User: The target is nucleoid-associated protein FD146_2238, from Chloroflexota.

Target sequence: MAKGFNRPAGGGQGGMMQQLQRLQQQMAEGQEKLAQETVTATAGGGAVKVTMTGDQKCQSVTIDPALLKDADAEMLQDLVLAAVNLALDQSRELQEKVMGPLAGGLPF

Starting nanobody, numbered sequentially: EVQLVESGGGLVQPGGSLTLSCAASGFTFSDYMMAWYRQAPGKKRELVAYISPDGRARYMKSVKGRFTISRDNAKNSVYLQMNSLRAEDTAVYYCAATNYLTGEDYWGQGTLVTVSS

A model of the two together, with the target as the first chain:
Amino acid sequence: MAKGFNRPAGGGQGGMMQQLQRLQQQMAEGQEKLAQETVTATAGGGAVKVTMTGDQKCQSVTIDPALLKDADAEMLQDLVLAAVNLALDQSRELQEKVMGPLAGGLPF
Amino acid sequence: EVQLVESGGGLVQPGGSLTLSCAASGFTFSDYMMAWYRQAPGKKRELVAYISPDGRARYMKSVKGRFTISRDNAKNSVYLQMNSLRAEDTAVYYCAATNYLTGEDYWGQGTLVTVSS
Repeated sequence: MAKGFNRPAGGGQGGMMQQLQRLQQQMAEGQEKLAQETVTATAGGGAVKVTMTGDQKCQSVTIDPALLKDADAEMLQDLVLAAVNLALDQSRELQEKVMGPLAGGLPF
Repeated sequence: EVQLVESGGGLVQPGGSLTLSCAASGFTFSDYMMAWYRQAPGKKRELVAYISPDGRARYMKSVKGRFTISRDNAKNSVYLQMNSLRAEDTAVYYCAATNYLTGEDYWGQGTLVTVSS
């Protein structure tokens, strides 16, 4: 699908391709950064904690032992669900913070 | 200036009933999970019950069937109805709020409940 106009041969395309390659490299670096940076979400006043990377890989889940002894299954399920969903939201916010400016700079 | 103000604590006999209230201000109450915690002398603070923004309540086994948590989003308030009270329910009760989106926690200063003959 053509972009609608004839373009000059030579240097104009070369400059755009070099700019595209630089942006592509910045996006790759951003993705590596997301794999390293983490967010931590909690539920139940800290009784459940979930730590997740910016690319949404869960690194750890911490559950207060008192919760395991005294909560029924439904309470534990609710707190884990809340912490996981919050961690996913925070991870998505981190991803937008890191990658959002780069996506807005793409030449289309 | 977030504030959570508990009230309704007092001295009550075993088998009695008491209603705790928590008035909230300074944040969008309907976005928050509300909870009651308690701390007995010499023990760490423990979760008692919580209620989600949409009204779904959950209870620790030690209070299930005796306590009821509720919320009124129009009044920015959360309540704990405590029935069939026992000596082991003696504690300072704290209201807490957690924002699901930010993970922010807010705490009240507590209200004392004493269950004694």

Reply: Every structure and binding outcome here comes from computation, not from experiment.

User: In the first round, what do Y50F and R58Y do in the binder's CDR2?

Reply: Together they are expected to hurt. In the starting design, our baseline, binder Y50 lies against target M75 and L79 and hydrogen-bonds to D78. Binder R58 rests on target E74 and M75 and forms a salt bridge with that same D78. The pair removes both a hydroxyl and a positive charge, and the variant has no reliable placement on the target. Neither mutation can be blamed alone.

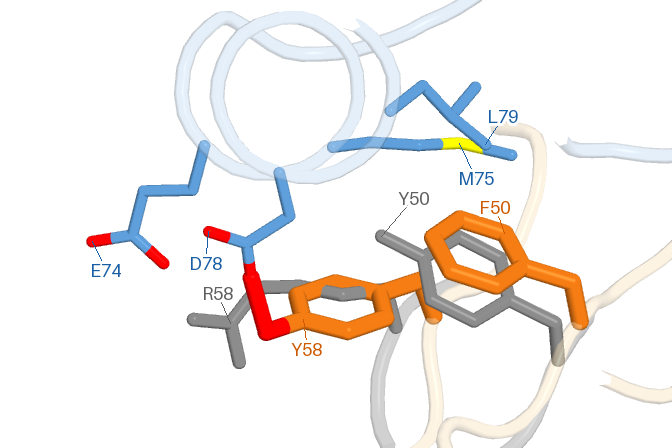
Y50F and R58Y near target E74, M75, D78 and L79, with old side chains gray, new ones orange and target residues blue. Each close-up shows one of several predicted models, with close polar atoms joined by dashes; the text counts only contacts that most of the models share.

User: What about Y50N with R58Q?

Reply: The modelled interface deteriorates. Both new side chains are neutral amides, shorter than those they replace. They can form hydrogen bonds, but neither can make a salt bridge with target D78. Their actual contacts are unclear because the docking is uncertain.

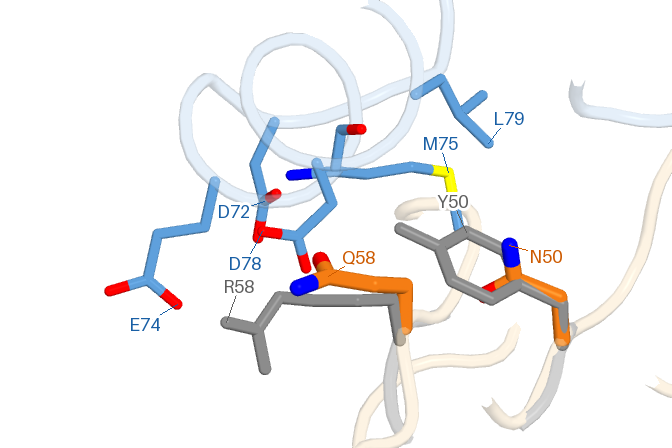
Y50N and R58Q, overlaid on the baseline pose, with target D72, E74, M75, D78 and L79.

User: And R58Y by itself?

Reply: R58Y is expected to hurt even with binder Y50 intact. No dependable binding geometry emerges. Tyrosine offers bulk without charge, so losing the salt bridge to target D78 is a plausible cause.

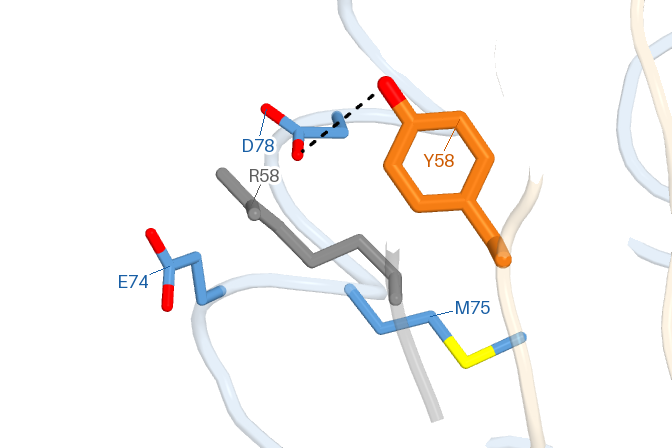
R58Y beside target E74, M75 and D78.

User: How does R58N fare?

Reply: With R58N, the modelled interface deteriorates, and the binder's position becomes uncertain. Asparagine lacks both the charge that complements target D78 and the long stem that arginine lays along E74 and M75. Polarity alone appears insufficient.

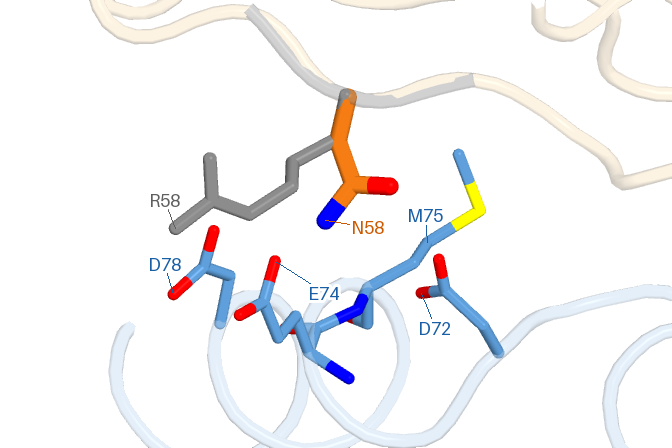
R58N, superimposed on the baseline pose, with target D72, E74, M75 and D78.

User: What does Y50N do alone?

Reply: It is expected to hurt. Although binder R58 remains, the complex cannot be modelled with confidence. A small polar amide is probably a poor substitute for a ring lying against the hydrophobic target residues M75 and L79.

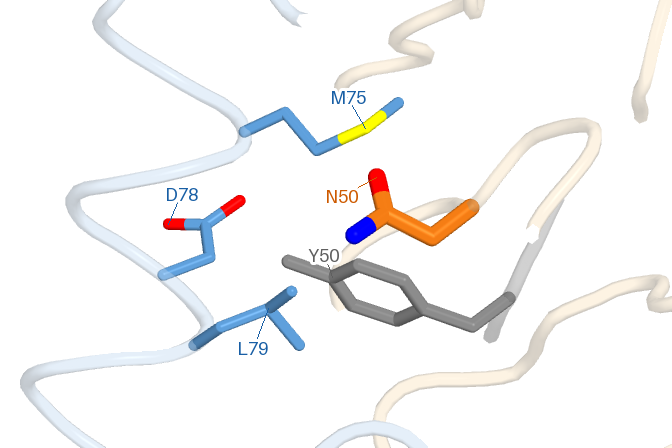
Y50N beside target M75, D78 and L79.

User: And Y50S?

Reply: The modelled interface deteriorates here too, so the starting design remains the baseline. Serine keeps a hydroxyl, but holds it much nearer the backbone and offers little surface to target M75 and L79. That explanation is an inference, as the variant's placement is unreliable.

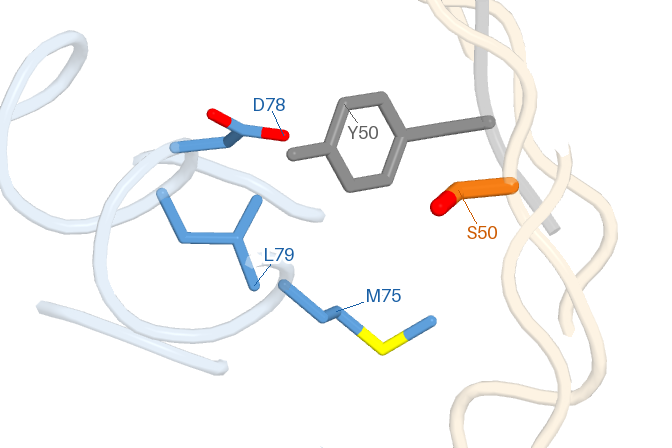
Y50S with target M75, D78 and L79.

User: What happens with L101R, in the binder's CDR3?

Reply: L101R is expected to help, and it joins the baseline. Leucine only grazes target L86, D89 and Q90, and arginine likewise just brushes L86 and D89. Elsewhere, binder Y50 loses its contact with target L79. These contacts don't explain the gain, though a polar residue may suit this peripheral position better than a greasy one.

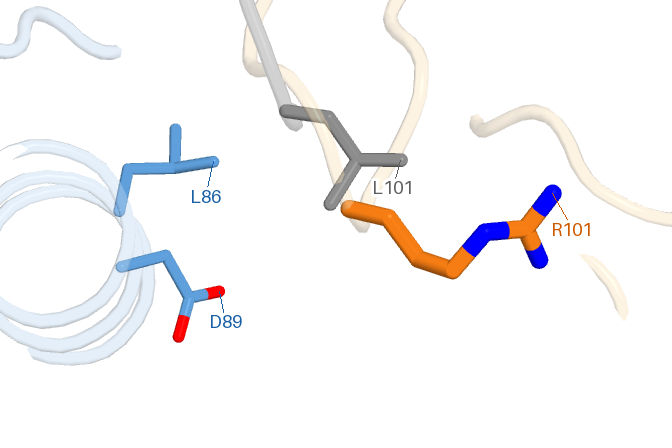
L101R near target L86 and D89.

User: With R101 in place, what does R58H do?

Reply: The modelled interface deteriorates sharply. In this baseline, binder R58 makes its salt bridge to target D78, whereas the histidine variant has no trustworthy pose. Histidine is shorter and mostly uncharged at neutral pH, so it probably cannot sustain that pairing.

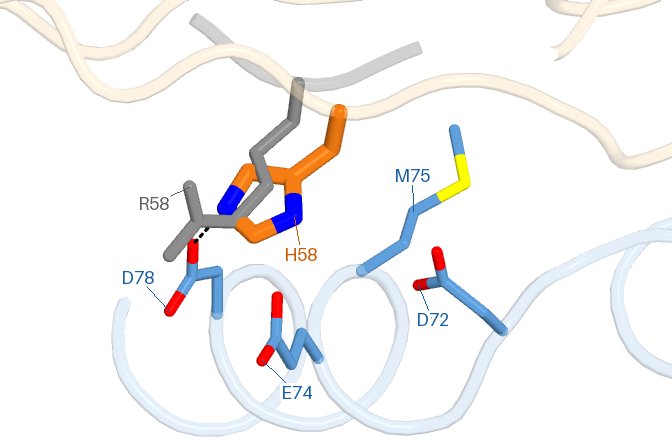
R58H among target D72, E74, M75 and D78.

User: How about T98E in CDR3?

Reply: The modelled interface improves, and T98E is carried forward with L101R. Threonine has no consistent target contact, while glutamate lightly touches the target loop at G44 and G45. Binder Y100 now leans on target A43 and hydrogen-bonds to the G44 backbone, and binder Y50 regains target L79. The benefit may therefore be largely indirect, through better seating of CDR3.

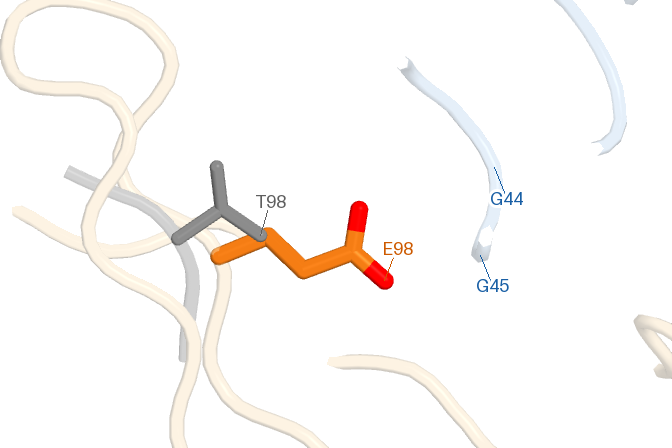
T98E next to target G44 and G45.

User: What comes of combining R58L with G103F, in CDR3?

Reply: This pair is expected to hurt badly, leaving no convincing docked arrangement. Leucine cannot reproduce arginine's salt bridge to target D78. Phenylalanine adds bulk where binder G103 only skims target L86, and could also restrict the loop. This round cannot separate the two effects.

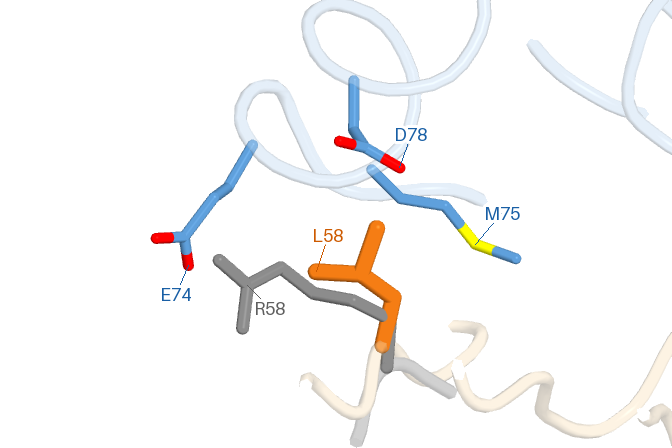
R58L beside target E74, M75 and D78.

User: How does R58Y behave on the current baseline?

Reply: The modelled interface deteriorates greatly. This time the new contacts can be read: tyrosine still lies against target E74 and M75 and also touches D78, but the salt bridge is gone. Binder framework residue W107 loses its contact with target G45 as well. Since the local packing survives, charge looks like the missing ingredient.

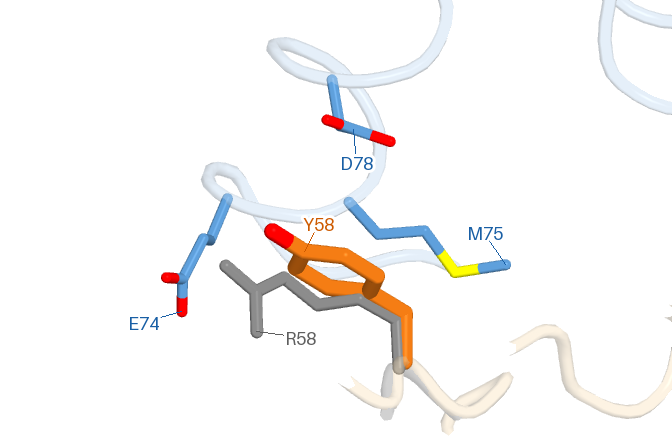
R58Y with target E74, M75 and D78.

User: And R58K?

Reply: R58K is expected to make little difference, so the baseline keeps arginine. Lysine preserves the salt bridge with target D78 while giving up the contacts with E74 and M75. This complements the tyrosine result and suggests that, in this background, charge matters more than packing.

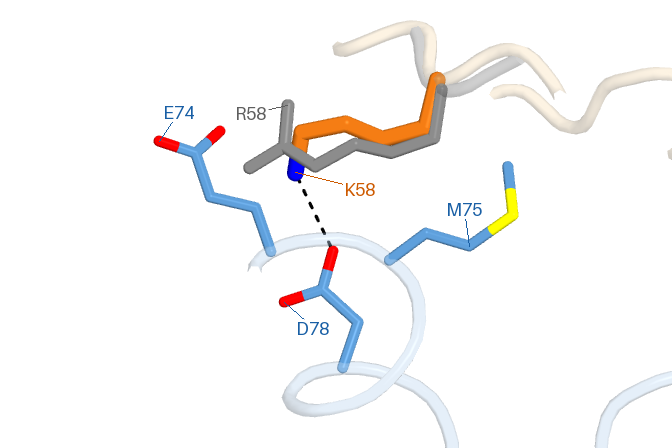
R58K beside target E74, M75 and D78.

User: What does Y50M do?

Reply: The modelled interface holds about steady, and the baseline retains Y50. Methionine still nestles against target M75 and L79, without the hydrogen bond to D78. Alongside the asparagine and serine results on the starting design, this suggests that the position mainly needs a sizeable hydrophobic surface.

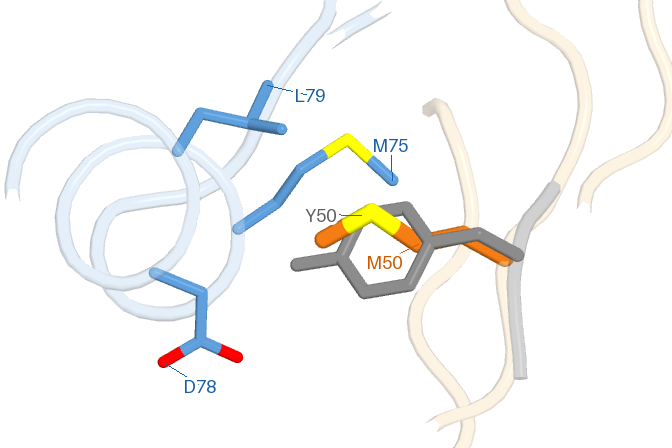
Y50M beside target M75, D78 and L79.

User: What about R58G?

Reply: R58G is expected to hurt a great deal, and the binder can no longer be placed reliably. Glycine leaves no side chain to meet target E74, M75 or D78, and its flexibility may also loosen the binder's backbone.

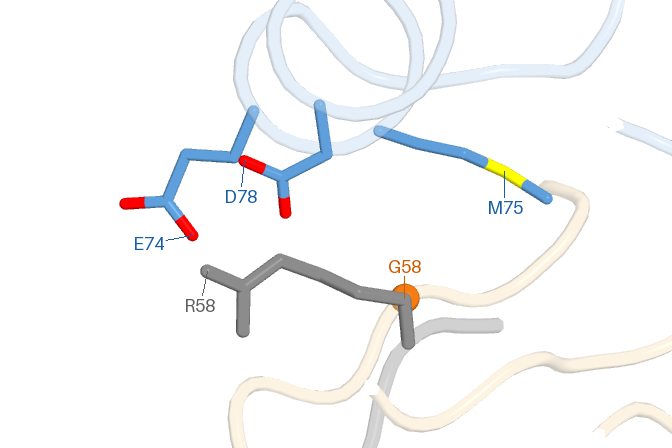
R58G with target E74, M75 and D78.

User: How do D54E in CDR2 and Y100L in CDR3 fare together?

Reply: The modelled interface deteriorates. Binder position 54 makes no lasting target contact with either side chain. At 100, leucine keeps target A82 but loses A43 and the hydrogen bond to the G44 backbone. Binder K61 also loses its backbone hydrogen bond to target D70. The contacts point toward Y100L, but a contribution from D54E cannot be excluded.

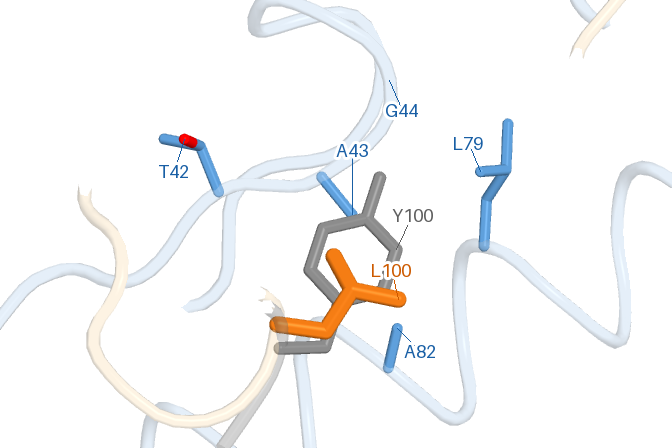
Y100L among target T42, A43, G44, L79 and A82.

User: What about M33D in CDR1 with R101N in CDR3?

Reply: These mutations are expected to help, and both enter the baseline. Binder position 33 has no stable target contact before or after, and N101 brushes target L86 and D89 much as arginine does. The contacts leave the gain unexplained, and neither mutation can take sole credit. A positive charge at 101 does not appear essential.

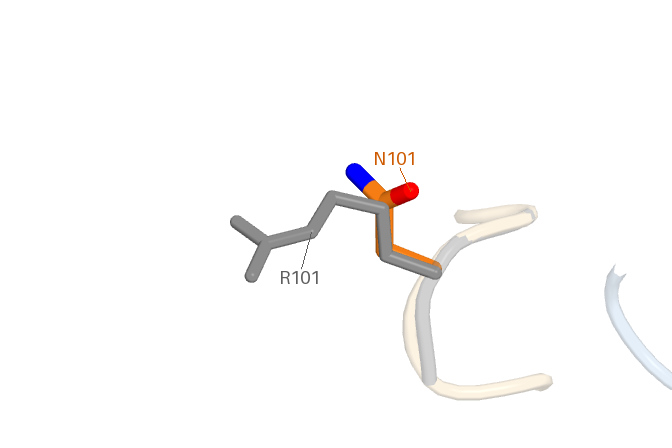
R101N, with no target residue near enough to be drawn.

User: With D33 and N101 present, what does R58K do?

Reply: Here it is expected to hurt. Lysine again keeps the salt bridge to target D78 and sheds E74 and M75, but now the losses spread. Binder Y50 parts from target L79, binder R56 loses its salt bridge to D78, and binder E98 loses a hydrogen bond it makes in this baseline to the target's G45 backbone. Arginine's broader contact may help hold these in place, so tolerance for lysine seems to depend on the surrounding sequence.

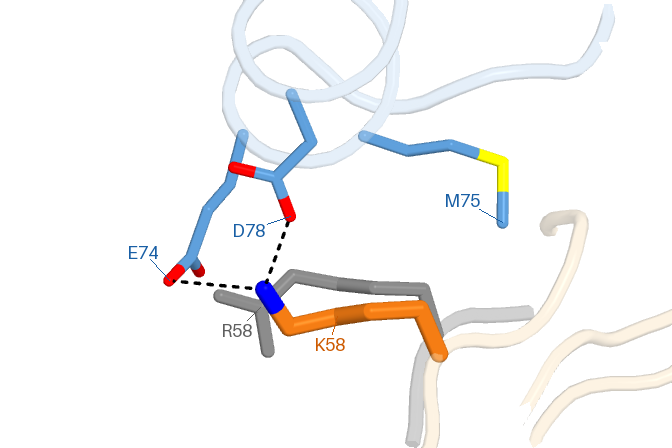
R58K near target E74, M75 and D78.

User: And Y100D?

Reply: With Y100D, the modelled interface deteriorates and the baseline stands. Aspartate still touches target A82, but loses A43 and the hydrogen bond to the G44 backbone, while binder Y50 loses target L79. Like leucine, aspartate is probably too short to span the gap from the helix at A82 to the loop at G44.

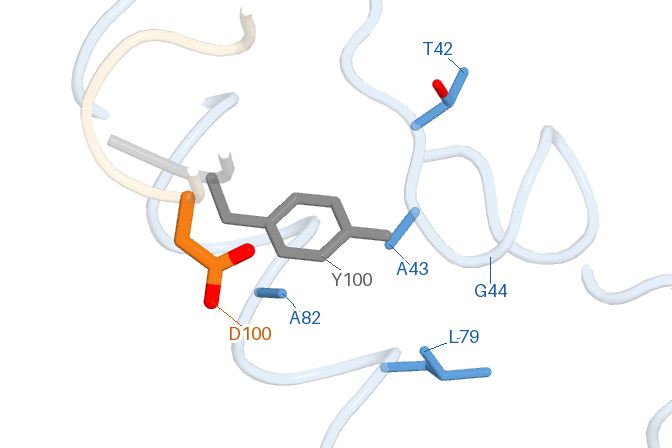
Y100D among target T42, A43, G44, L79 and A82.

User: Which design comes out best overall?

Reply: It is the one carrying M33D, T98E and L101N relative to the start. Its modelled interface is far better than the starting design's, and is predicted with moderate confidence.

Final sequence: EVQLVESGGGLVQPGGSLTLSCAASGFTFSDYDMAWYRQAPGKKRELVAYISPDGRARYMKSVKGRFTISRDNAKNSVYLQMNSLRAEDTAVYYCAAENYNTGEDYWGQGTLVTVSS

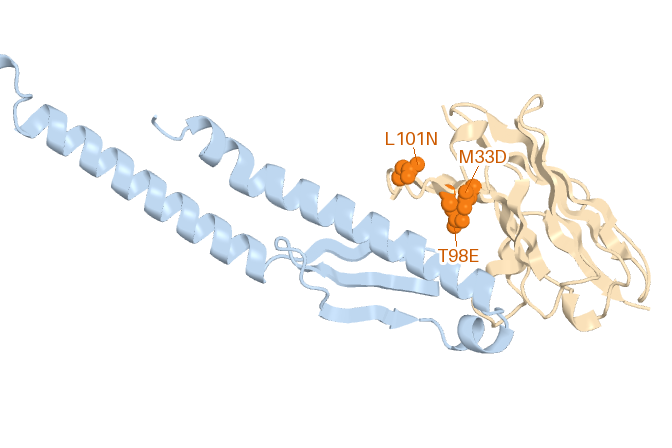
The whole final complex, with the target pale blue, the binder pale orange and side chains that differ from the start as orange spheres.

User: What does this target want from a binder?

Reply: The predictions favor positive charge beside hydrophobic bulk, facing the target helix that carries M75, D78 and L79. Binder R56 and R58 both pair with D78, and arginine is the most dependable choice at 58. Position 50 suits a large side chain that covers M75 and L79, either tyrosine or, in the one background examined, methionine.

Around target A43, G44 and G45, they favor hydrogen bonds to the backbone. Binder Y100 bonds to G44 while touching A43 and A82, and E98 bonds to G45. The best design also has polar residues at 33 and 101, for reasons the contacts don't reveal.

The binder's framework contributes too, though no round tests it. Y37 and W107 meet the target's glycine loop, L47 and M60 lie against target M75, K61 and S62 hydrogen-bond to target D70, and K64 pairs with target D72.

The predictions argue against uncharged residues at binder position 58, small polar ones at 50, and shorter side chains at 100 that give up tyrosine's reach to the target backbone.